# Designing a minibinder against TOM20

Our target is the mitochondrial import receptor subunit TOM20, from rosids.

Target sequence: MEFSQDDFDRLLMFEHTRKSAEATYAKDPLDADNLTKWGGALIELSQFQSVPDAKNMLTDAISKLEEALVINPAKADTLWYIGNANTSYAFLTPDLAEAKVYFDKASDYFQQAVDEEPSNDLYRKSLEVTAKSCTWRFISMESVNRLWVEGLLLLPMQRVPRRTRRVVI

Starting binder: DDDDEEFFEEFEEFVESGDFDEDDVIDFLERFESSSDLSNDPEVLAKIMAVIFKKNITSLRIQRVLASLIAKV

The predicted pose of the binder on its target:
Amino acid sequence: MEFSQDDFDRLLMFEHTRKSAEATYAKDPLDADNLTKWGGALIELSQFQSVPDAKNMLTDAISKLEEALVINPAKADTLWYIGNANTSYAFLTPDLAEAKVYFDKASDYFQQAVDEEPSNDLYRKSLEVTAKSCTWRFISMESVNRLWVEGLLLLPMQRVPRRTRRVVI
Amino acid sequence: DDDDEEFFEEFEEFVESGDFDEDDVIDFLERFESSSDLSNDPEVLAKIMAVIFKKNITSLRIQRVLASLIAKV
């Protein structure tokens, strides 16, 4: 299957955003809004990369977003983007123990975004989806090695979040 | 339920064939997502996720489709 027209348009838009952010950074390296836009573009561009390149690009995105947080520690959209980057990195990480570290970081950042803007449903939903992703990642591994798939999913869902040390803030 | 198991068996056979790329996996998942009966079934989704991670065929494009599916459950 080929890239859709929407995929191509998104690629061009985020490449332009990245280049624009780089130019702005050269002139004003303390612009937290620009650093956030740069990090967001890198996150979006990462989905068009091979796994190793995507992981490198996500690391770069986190670096830009952390720099933005040094400038403005309460910047909710930046906290949300870092949460997204850590969730994506966790998904690309085969080792469950290592992936859990990134899921926990993501949940922490999403909770901070929720705390800064409690009425923003996107931030709350992102926290919920990340928590479910982590839980389901552990259930999927256990279903390969245990009996969880045999119709016990409702029971593990009720118990697994607690037993898998579900990340909650 | 019979359609659920048939869909998963189709997916598993598709992956075992080895003749696919990332776009093929995404197309398969989007077919799953478009089926309102299948996409709301956490048991089927868990099996699909187990195959994806066991075969190490992950990517961020696949992650985005899976996240959308997980959000519905």
């Amino acid at each position: 299957m080929e890239f859709s027209q929407d995929d191509f348009d998104r690629l061009l838009m985020f490449e332009h955003t990245r280049k624009s952010a780089e130019a702005t950074y050269a002139k004003d390296p303390l612009d937290a809004d620009n650093l956030t836009k740069w990090g967001g573009a890198l996150i979006e561009l990462s989905q068009f990369q091979s796994v190793p390149d995507a992981k490198n690009m996500l690391t770069d995105a986190i670096s830009k977003l952390e720099e933005a947080l040094v400038i403005n520690p309460a910047k909710a959209d930046t906290l949300w983007y870092i949460g997204n980057a850590n969730t994506s990195y966790a998904f690309l990480t085969p080792d469950l123990a290592e992936a859990k570290v990134y899921f926990d970081k993501a949940s922490d950042y999403f909770q901070q975004a929720v705390d800064e803007e409690p009425s923003n449903d996107l931030y709350r939903k992102s926290l919920e989806v990340t928590a479910k992703s982590c839980t389901w990642r552990f259930i999927s591994m256990e279903s390969v090695n245990r009996l969880w798939v045999e119709g016990l999913l409702l029971l593990p869902m009720q118990r697994v979040p607690r037993r898998t040390r579900r990340v909650v803030i | 339920d019979d359609d659920d198991e048939e869909f998963f068996e189709e997916f598993e056979e598709f992956v075992e064939s080895g003749d696919f790329d990332e776009d093929d996996v995404i197309d398969f998942l989007e077919r799953f997502e478009s089926s309102s009966d299948l996409s709301n079934d956490p048991e089927v989704l868990a099996k699909i996720m187990a195959v994806i991670f066991k075969k190490n065929i992950t990517s961020l494009r696949i992650q985005r489709v899976l996240a959308s599916l997980i959000a519905k459950v």

Every structure and every binding outcome here comes from computation rather than experiment.

## K47P+R61K+Q63M

We begin with three binder mutations. K47, in helix 4, has no steady partner, while in helix 5, R61 grazes target Q47 and Q63 rests on target F91. Relative to the parent, our starting design, the mutations make the predicted interaction weaker. The mutant cannot be placed reliably. Proline may disrupt helix 4, but we cannot separate the three effects.

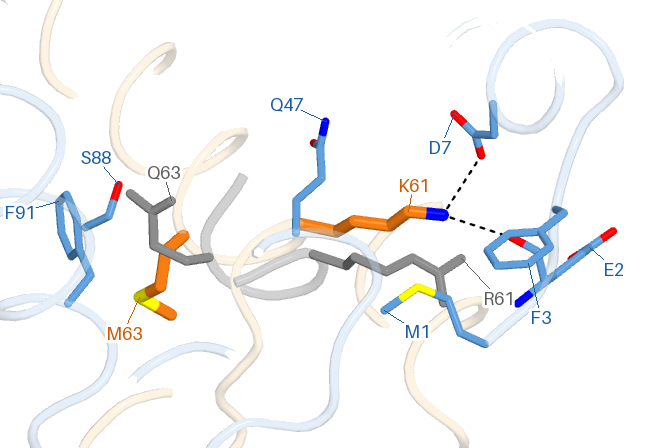
R61K and Q63M with target residues including Q47, S88 and F91; old side chains are gray, new ones orange and the target's blue. Only one of the repeated predictions is pictured each time, with dashes for its possible hydrogen bonds; a bond that most other predictions lack is treated as absent in the text.

## E12K+F53Y+T58I

Binder E12, in helix 1, makes no lasting contact. F53, in helix 4, lies against target F91 and R137, and the loop residue T58 also meets F91. Put simply, these mutations make the binder stick far more tightly in the prediction, and this mutant becomes the parent.

Y53 keeps the old packing and hydrogen bonds to the backbone of target F91. K12 brushes target L152, and I58 brushes V51, F91 and L92. The binder shifts, bringing its M49 onto target R137 and its I70 onto F91. Tyrosine's added hydroxyl is an appealing explanation, though no mutation is isolated.

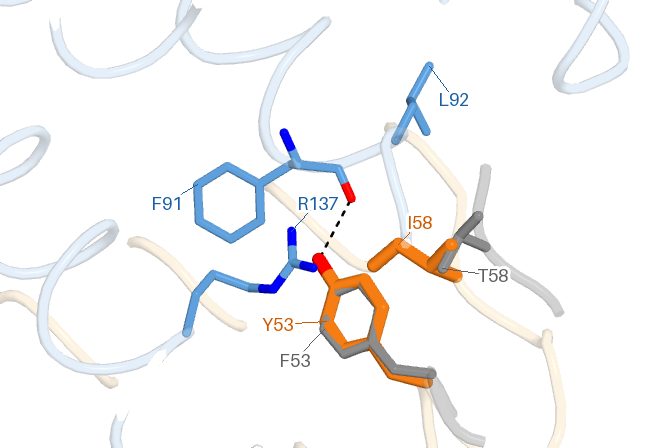
F53Y and T58I with target F91, L92 and R137.

## R64Y

In this parent, binder R64 in helix 5 only skims target Q47. Following R64Y, the binder is expected to bind less tightly. Tyrosine does pack against Q47, but it gives up the positive charge that paired with target E44 in the starting design, which may matter more.

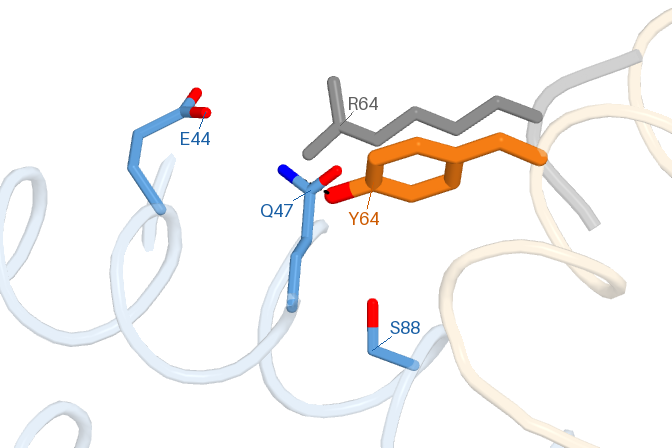
R64Y with target E44, Q47 and S88.

## E16L+R64V+I70V

Binder E16, in helix 1, has no steady partner, and R64 skims target Q47. I70, in helix 5, nestles among target F91, K132, S133 and W136. If the binder takes on these mutations, its predicted engagement is severely impaired. No dependable pose emerges. Shortening I70 and removing R64's charge are both plausible causes.

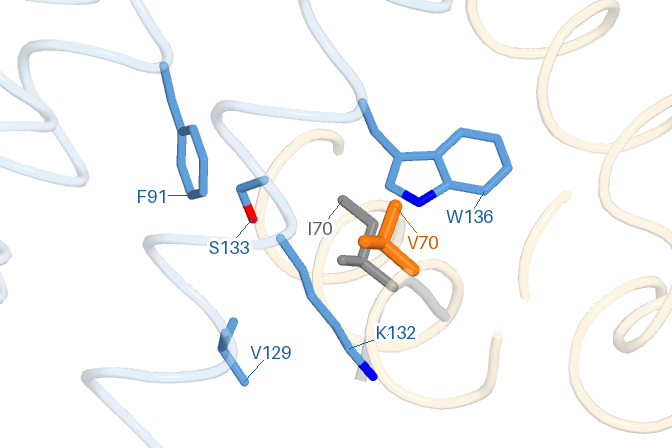
I70V with target F91, V129, K132, S133 and W136.

## D23E+L60I+V73I

Binder D23, in helix 2, grazes target E2. L60, in helix 5, sits among target S46, Q47, A54, S88 and L92, and the terminal V73 leans on W136. With these mutations in place, the binder appears in the model to match the parent, which we keep.

E23 has no stable contact, I60 retains only target Q47 and L92, and I73 stays on W136. A backbone hydrogen bond to target K132 passes from binder A71 to I73, and binder Q63 gains a hydrogen bond to target S88. Gains and losses may cancel.

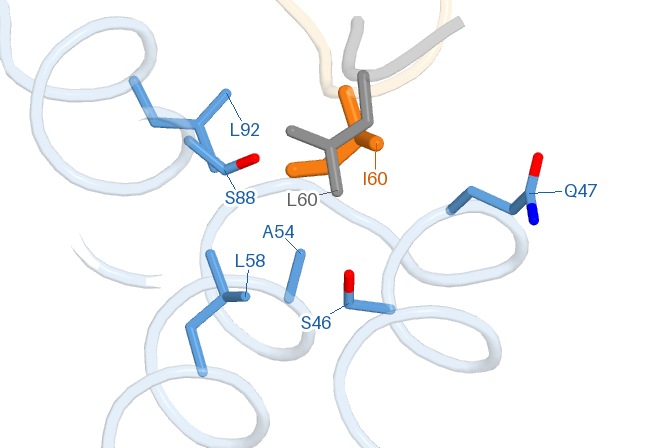
L60I with target S46, Q47, A54, L58, S88 and L92.

## V73L

Now we change only binder V73, which leans on target W136. Relative to the parent, V73L makes the computed interaction weaker. Leucine still reaches W136, but binder A71 loses its backbone hydrogen bond to target K132. Perhaps side chains branched next to the backbone, like valine and isoleucine, position this end better.

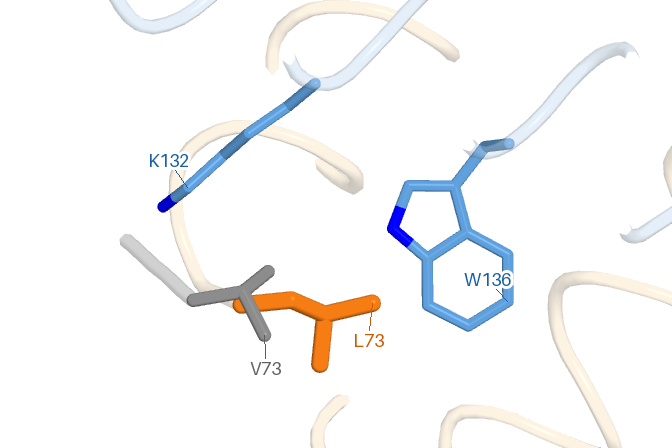
V73L with target K132 and W136.

## Q63G

Binder Q63 rests on target F91 from helix 5. Put simply, Q63G is predicted to make the binder stick more tightly, and we carry it forward. Glycine hardly contacts F91, but binder A67, one turn along, now packs against that ring. Glycine usually costs a helix stability, so the likely compensation is room for a closer fit.

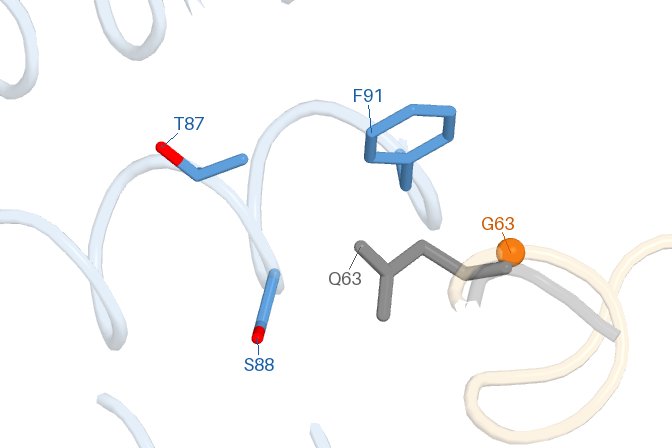
Q63G with target T87, S88 and F91.

## G63L

We stay with binder G63, in faint contact with target F91. Following G63L, the binder is expected to bind far less tightly than the parent. The model finds no convincing placement. Leucine might seem a natural partner for an aromatic ring, but there is probably too little space.

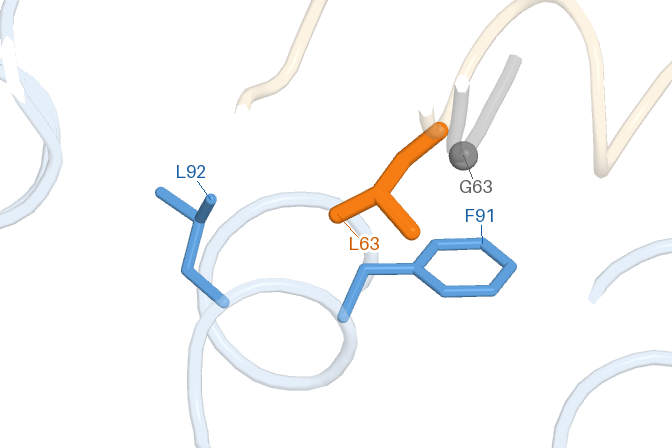
G63L with target F91 and L92.

## E16S

In the current parent, binder E16 lies against target L154. If the binder takes on E16S, its modelled engagement is preserved, and the parent stays. Serine makes no steady contact, suggesting that this peripheral packing contributes little.

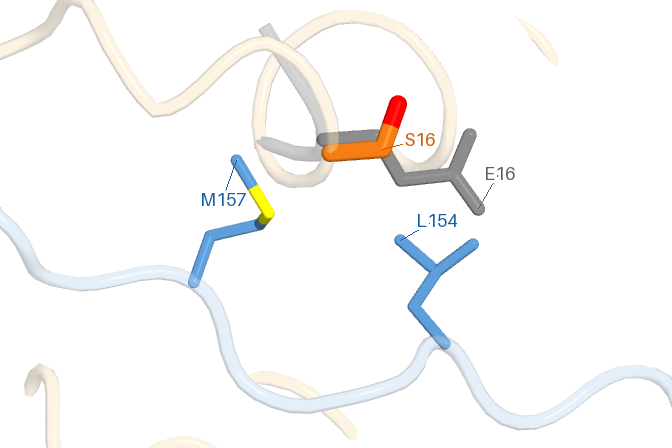
E16S with target L154 and M157.

## L45M+A46V+L66N

In binder helix 4, L45 has no regular partner and A46 sits on target W136. L66, in helix 5, grazes target F91. With these mutations in place, the binder is predicted to fall far short of the parent. Its pose is uncertain. Valine could crowd W136, or polar asparagine could unsettle hydrophobic packing around position 66.

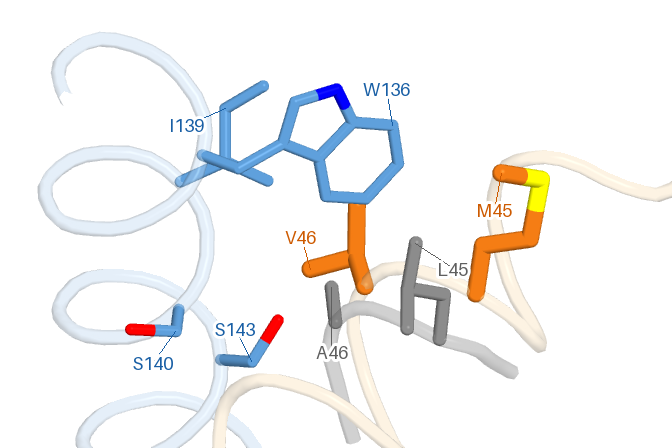
A46V and L45M, laid onto the parent's pose, with target W136, I139, S140 and S143.

## A71Y

Binder A71, late in helix 5, lightly touches target K125, V129 and K132. Relative to the parent, A71Y makes the predicted interaction weaker. Tyrosine packs against target K125, E128 and V129, and its backbone hydrogen bonds to K132. However, binder I70 leaves target F91, and V73 loses its own bond to K132. The ring seems to buy contacts at the edge by disturbing more useful ones.

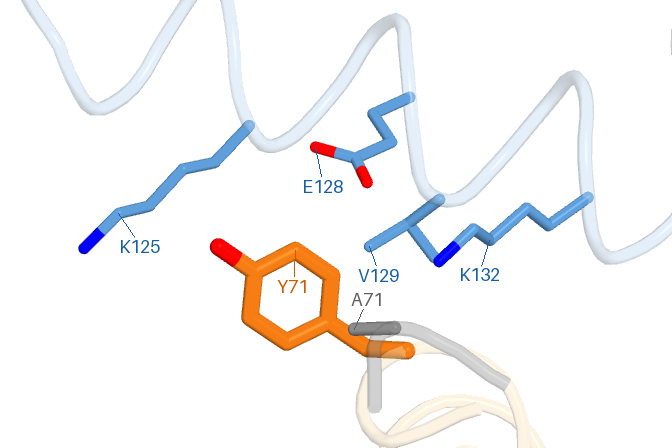
A71Y with target K125, E128, V129 and K132.

## K55R

Binder K55, in helix 4, brushes target L154. Put simply, K55R leaves the binder sticking about as before in the prediction, so we keep lysine. Arginine holds the same charge and finds no lasting partner, as we might expect at the margin of an interface.

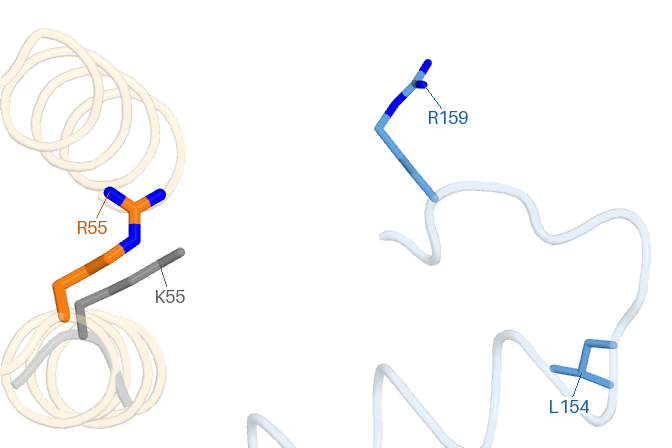
K55R with target L154 and R159.

## L45V+A46R+A50I

Along binder helix 4, L45 lacks a steady contact, A46 meets target W136, and A50 meets S143 and V144. Following these mutations, the binder is expected to bind far less tightly.

V45 and R46 both pack on target W136, R46 adds I139, and I50 keeps only V144. The binder moves, gaining hydrogen bonds to target R137 and K125, but its E43 loses a salt bridge to target R146 and its I70 leaves F91. Replacing the alanines with bulky residues may prevent helix 4 from seating properly.

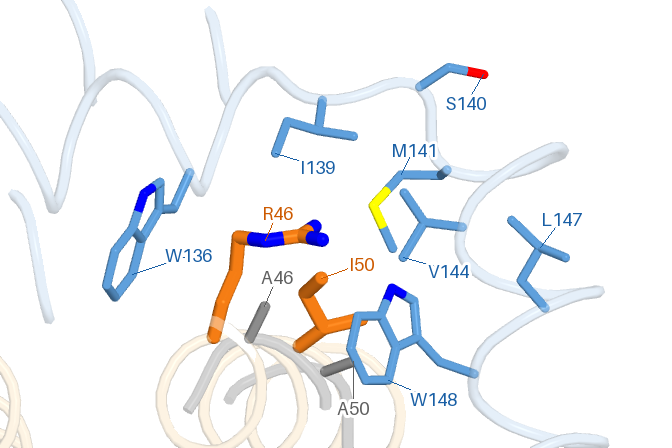
A50I and A46R with target residues including W136, I139, S140 and V144.

## L66A

Binder L66 makes only glancing contact with target F91. If the binder takes on L66A, its predicted engagement is greatly impaired. Alanine has no steady partner, and the pose changes: binder M49 comes off target W136 and R137, and Y53 stops packing on F91. Those losses lie in helix 4, so leucine may brace the two binding helices against each other.

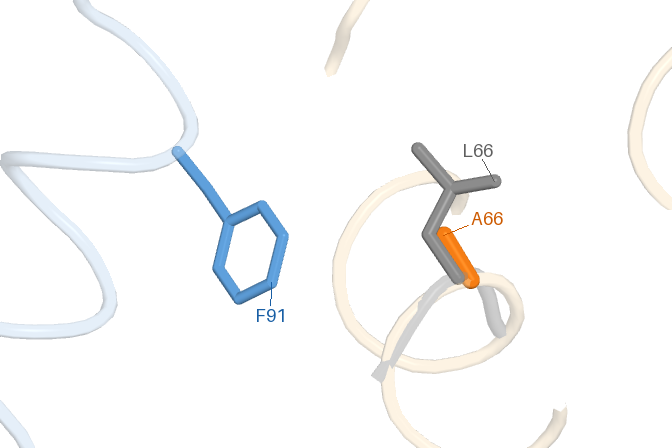
L66A with target F91.

## V73W

Binder V73 now packs on target W136 and hydrogen bonds to K132 through its backbone. With V73W in place, the binder appears in the model to underperform the parent. Tryptophan loses both interactions and merely brushes K132, while binder I70 slips off target F91. It is probably too large for this spot.

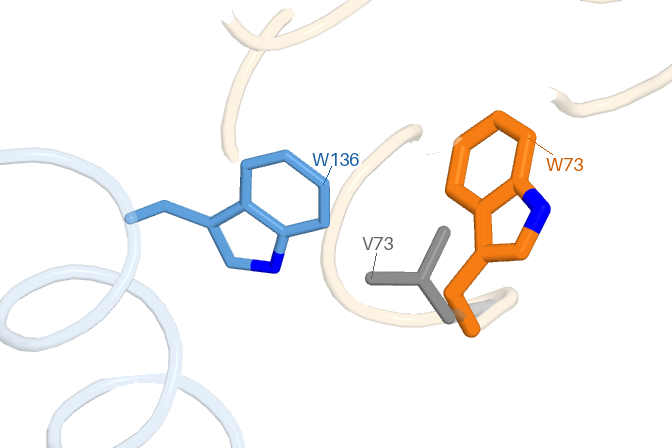
V73W with target W136.

## S59N+R64E+I70L

The binder's loop residue S59 grazes target V51 and L92. In this parent, R64 forms a salt bridge with target E44 and packs on and hydrogen bonds to Q47, while I70 contacts F91, K132, S133 and W136. Relative to the parent, these mutations make the computed interaction much weaker.

N59 behaves much like serine. E64 keeps the hydrogen bond but loses the salt bridge, and L70 retains only target S133 and W136. Repulsion from target E44 and a poorer fit at binder position 70 could both contribute.

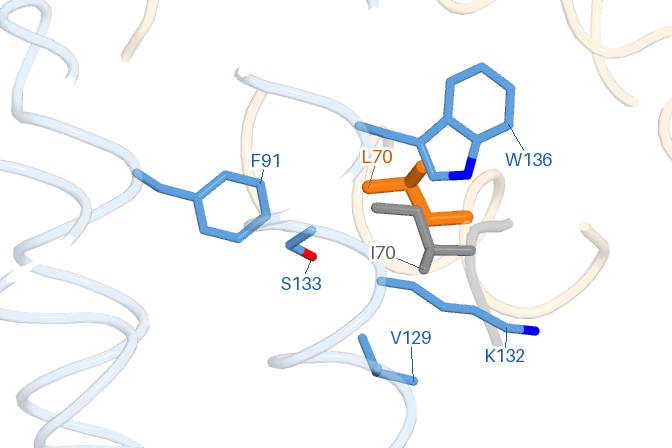
I70L with target F91, V129, K132, S133 and W136.

## A46L+Y53F+A67L

Binder A46 sits on target W136, and A67 on F91. Y53 packs against target F91 and R137 and hydrogen bonds to the F91 backbone. Put simply, these mutations are predicted to make the binder stick less tightly.

L46 adds target I139, L67 adds T87, and binder K54, I58 and L66 gain packing. Yet F53 cannot form the hydrogen bond, binder M49 leaves target R137, and I70 leaves F91. The missing hydroxyl, the added bulk, or both may be responsible.

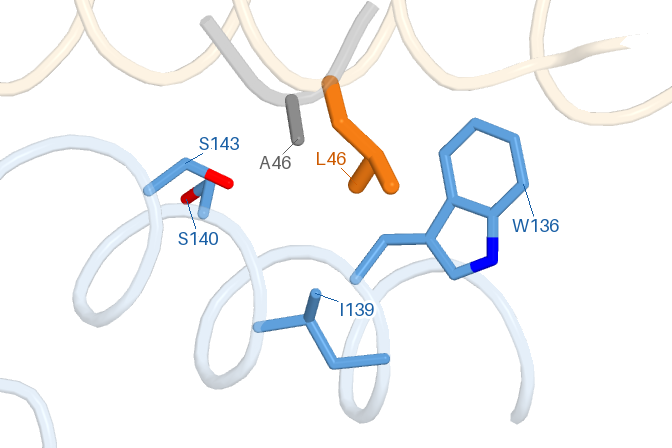
A46L with target W136, I139, S140 and S143.

## S59D

Binder S59 lies just before helix 5, lightly touching target V51 and L92. Following S59D, the binder is expected to bind far less tightly. Aspartate brushes only L92, and the binder shifts. Its K54 and I58 gain packing, but Y53 and I70 both lose target F91, including the tyrosine's hydrogen bond. A negative charge may be poorly accommodated beside this hydrophobic patch.

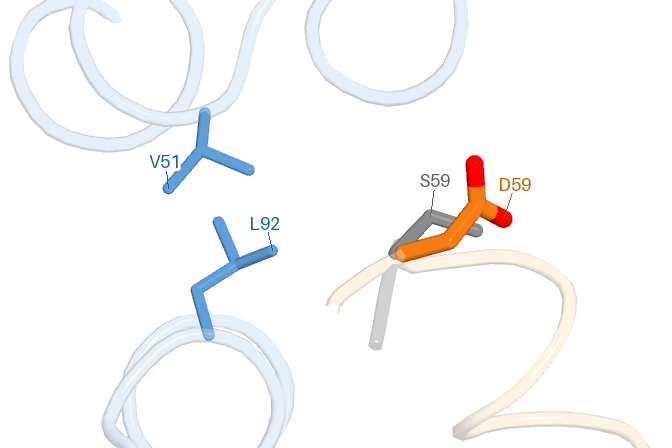
S59D with target V51 and L92.

## What the predictions favor

Our best design carries E12K+F53Y+T58I+Q63G. It has a confidently modelled interface and is predicted to bind far better than the starting design.

Final binder: DDDDEEFFEEFKEFVESGDFDEDDVIDFLERFESSSDLSNDPEVLAKIMAVIYKKNIISLRIGRVLASLIAKV

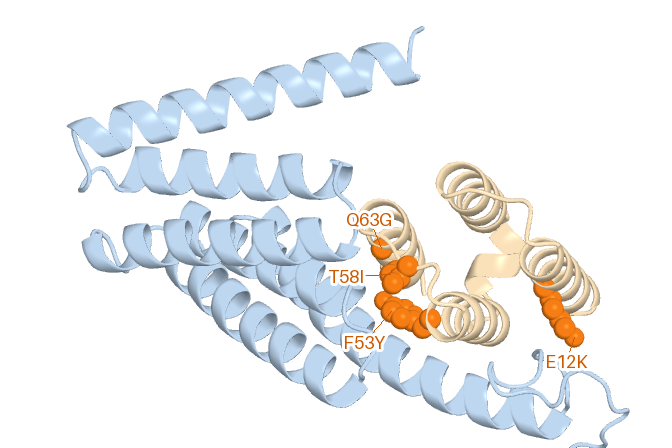
The final complex, with the target pale blue, the binder pale orange and side chains that differ from the start as orange spheres.

The predictions favor a binder that fits helices 4 and 5 closely around two target aromatics, F91 and W136. Around F91, they favor binder Y53 with its hydrogen bond, glycine at 63, a small A67, and I70 spanning both rings. Around W136, they favor binder P42, A46, M49 and a compact, branched residue at 73, with a small A50 beside target S143 and V144.

Binder L60 supplies hydrophobic packing near target L92, and L66 should stay large and hydrophobic despite its faint contact. Charge is best matched, with binder R64 facing target E44 and binder E43 facing target R146. Binder positions 16 and 55 tolerate the changes tried.

The predictions argue against bulk at binder positions 63, 71 and 73, aspartate at 59, and losing arginine at 64. Enlarging A46, A50 or A67 also looks unfavorable, although we see that only in combined mutants. Above all, extra contacts do not appear to pay when they pull the binder away from target F91.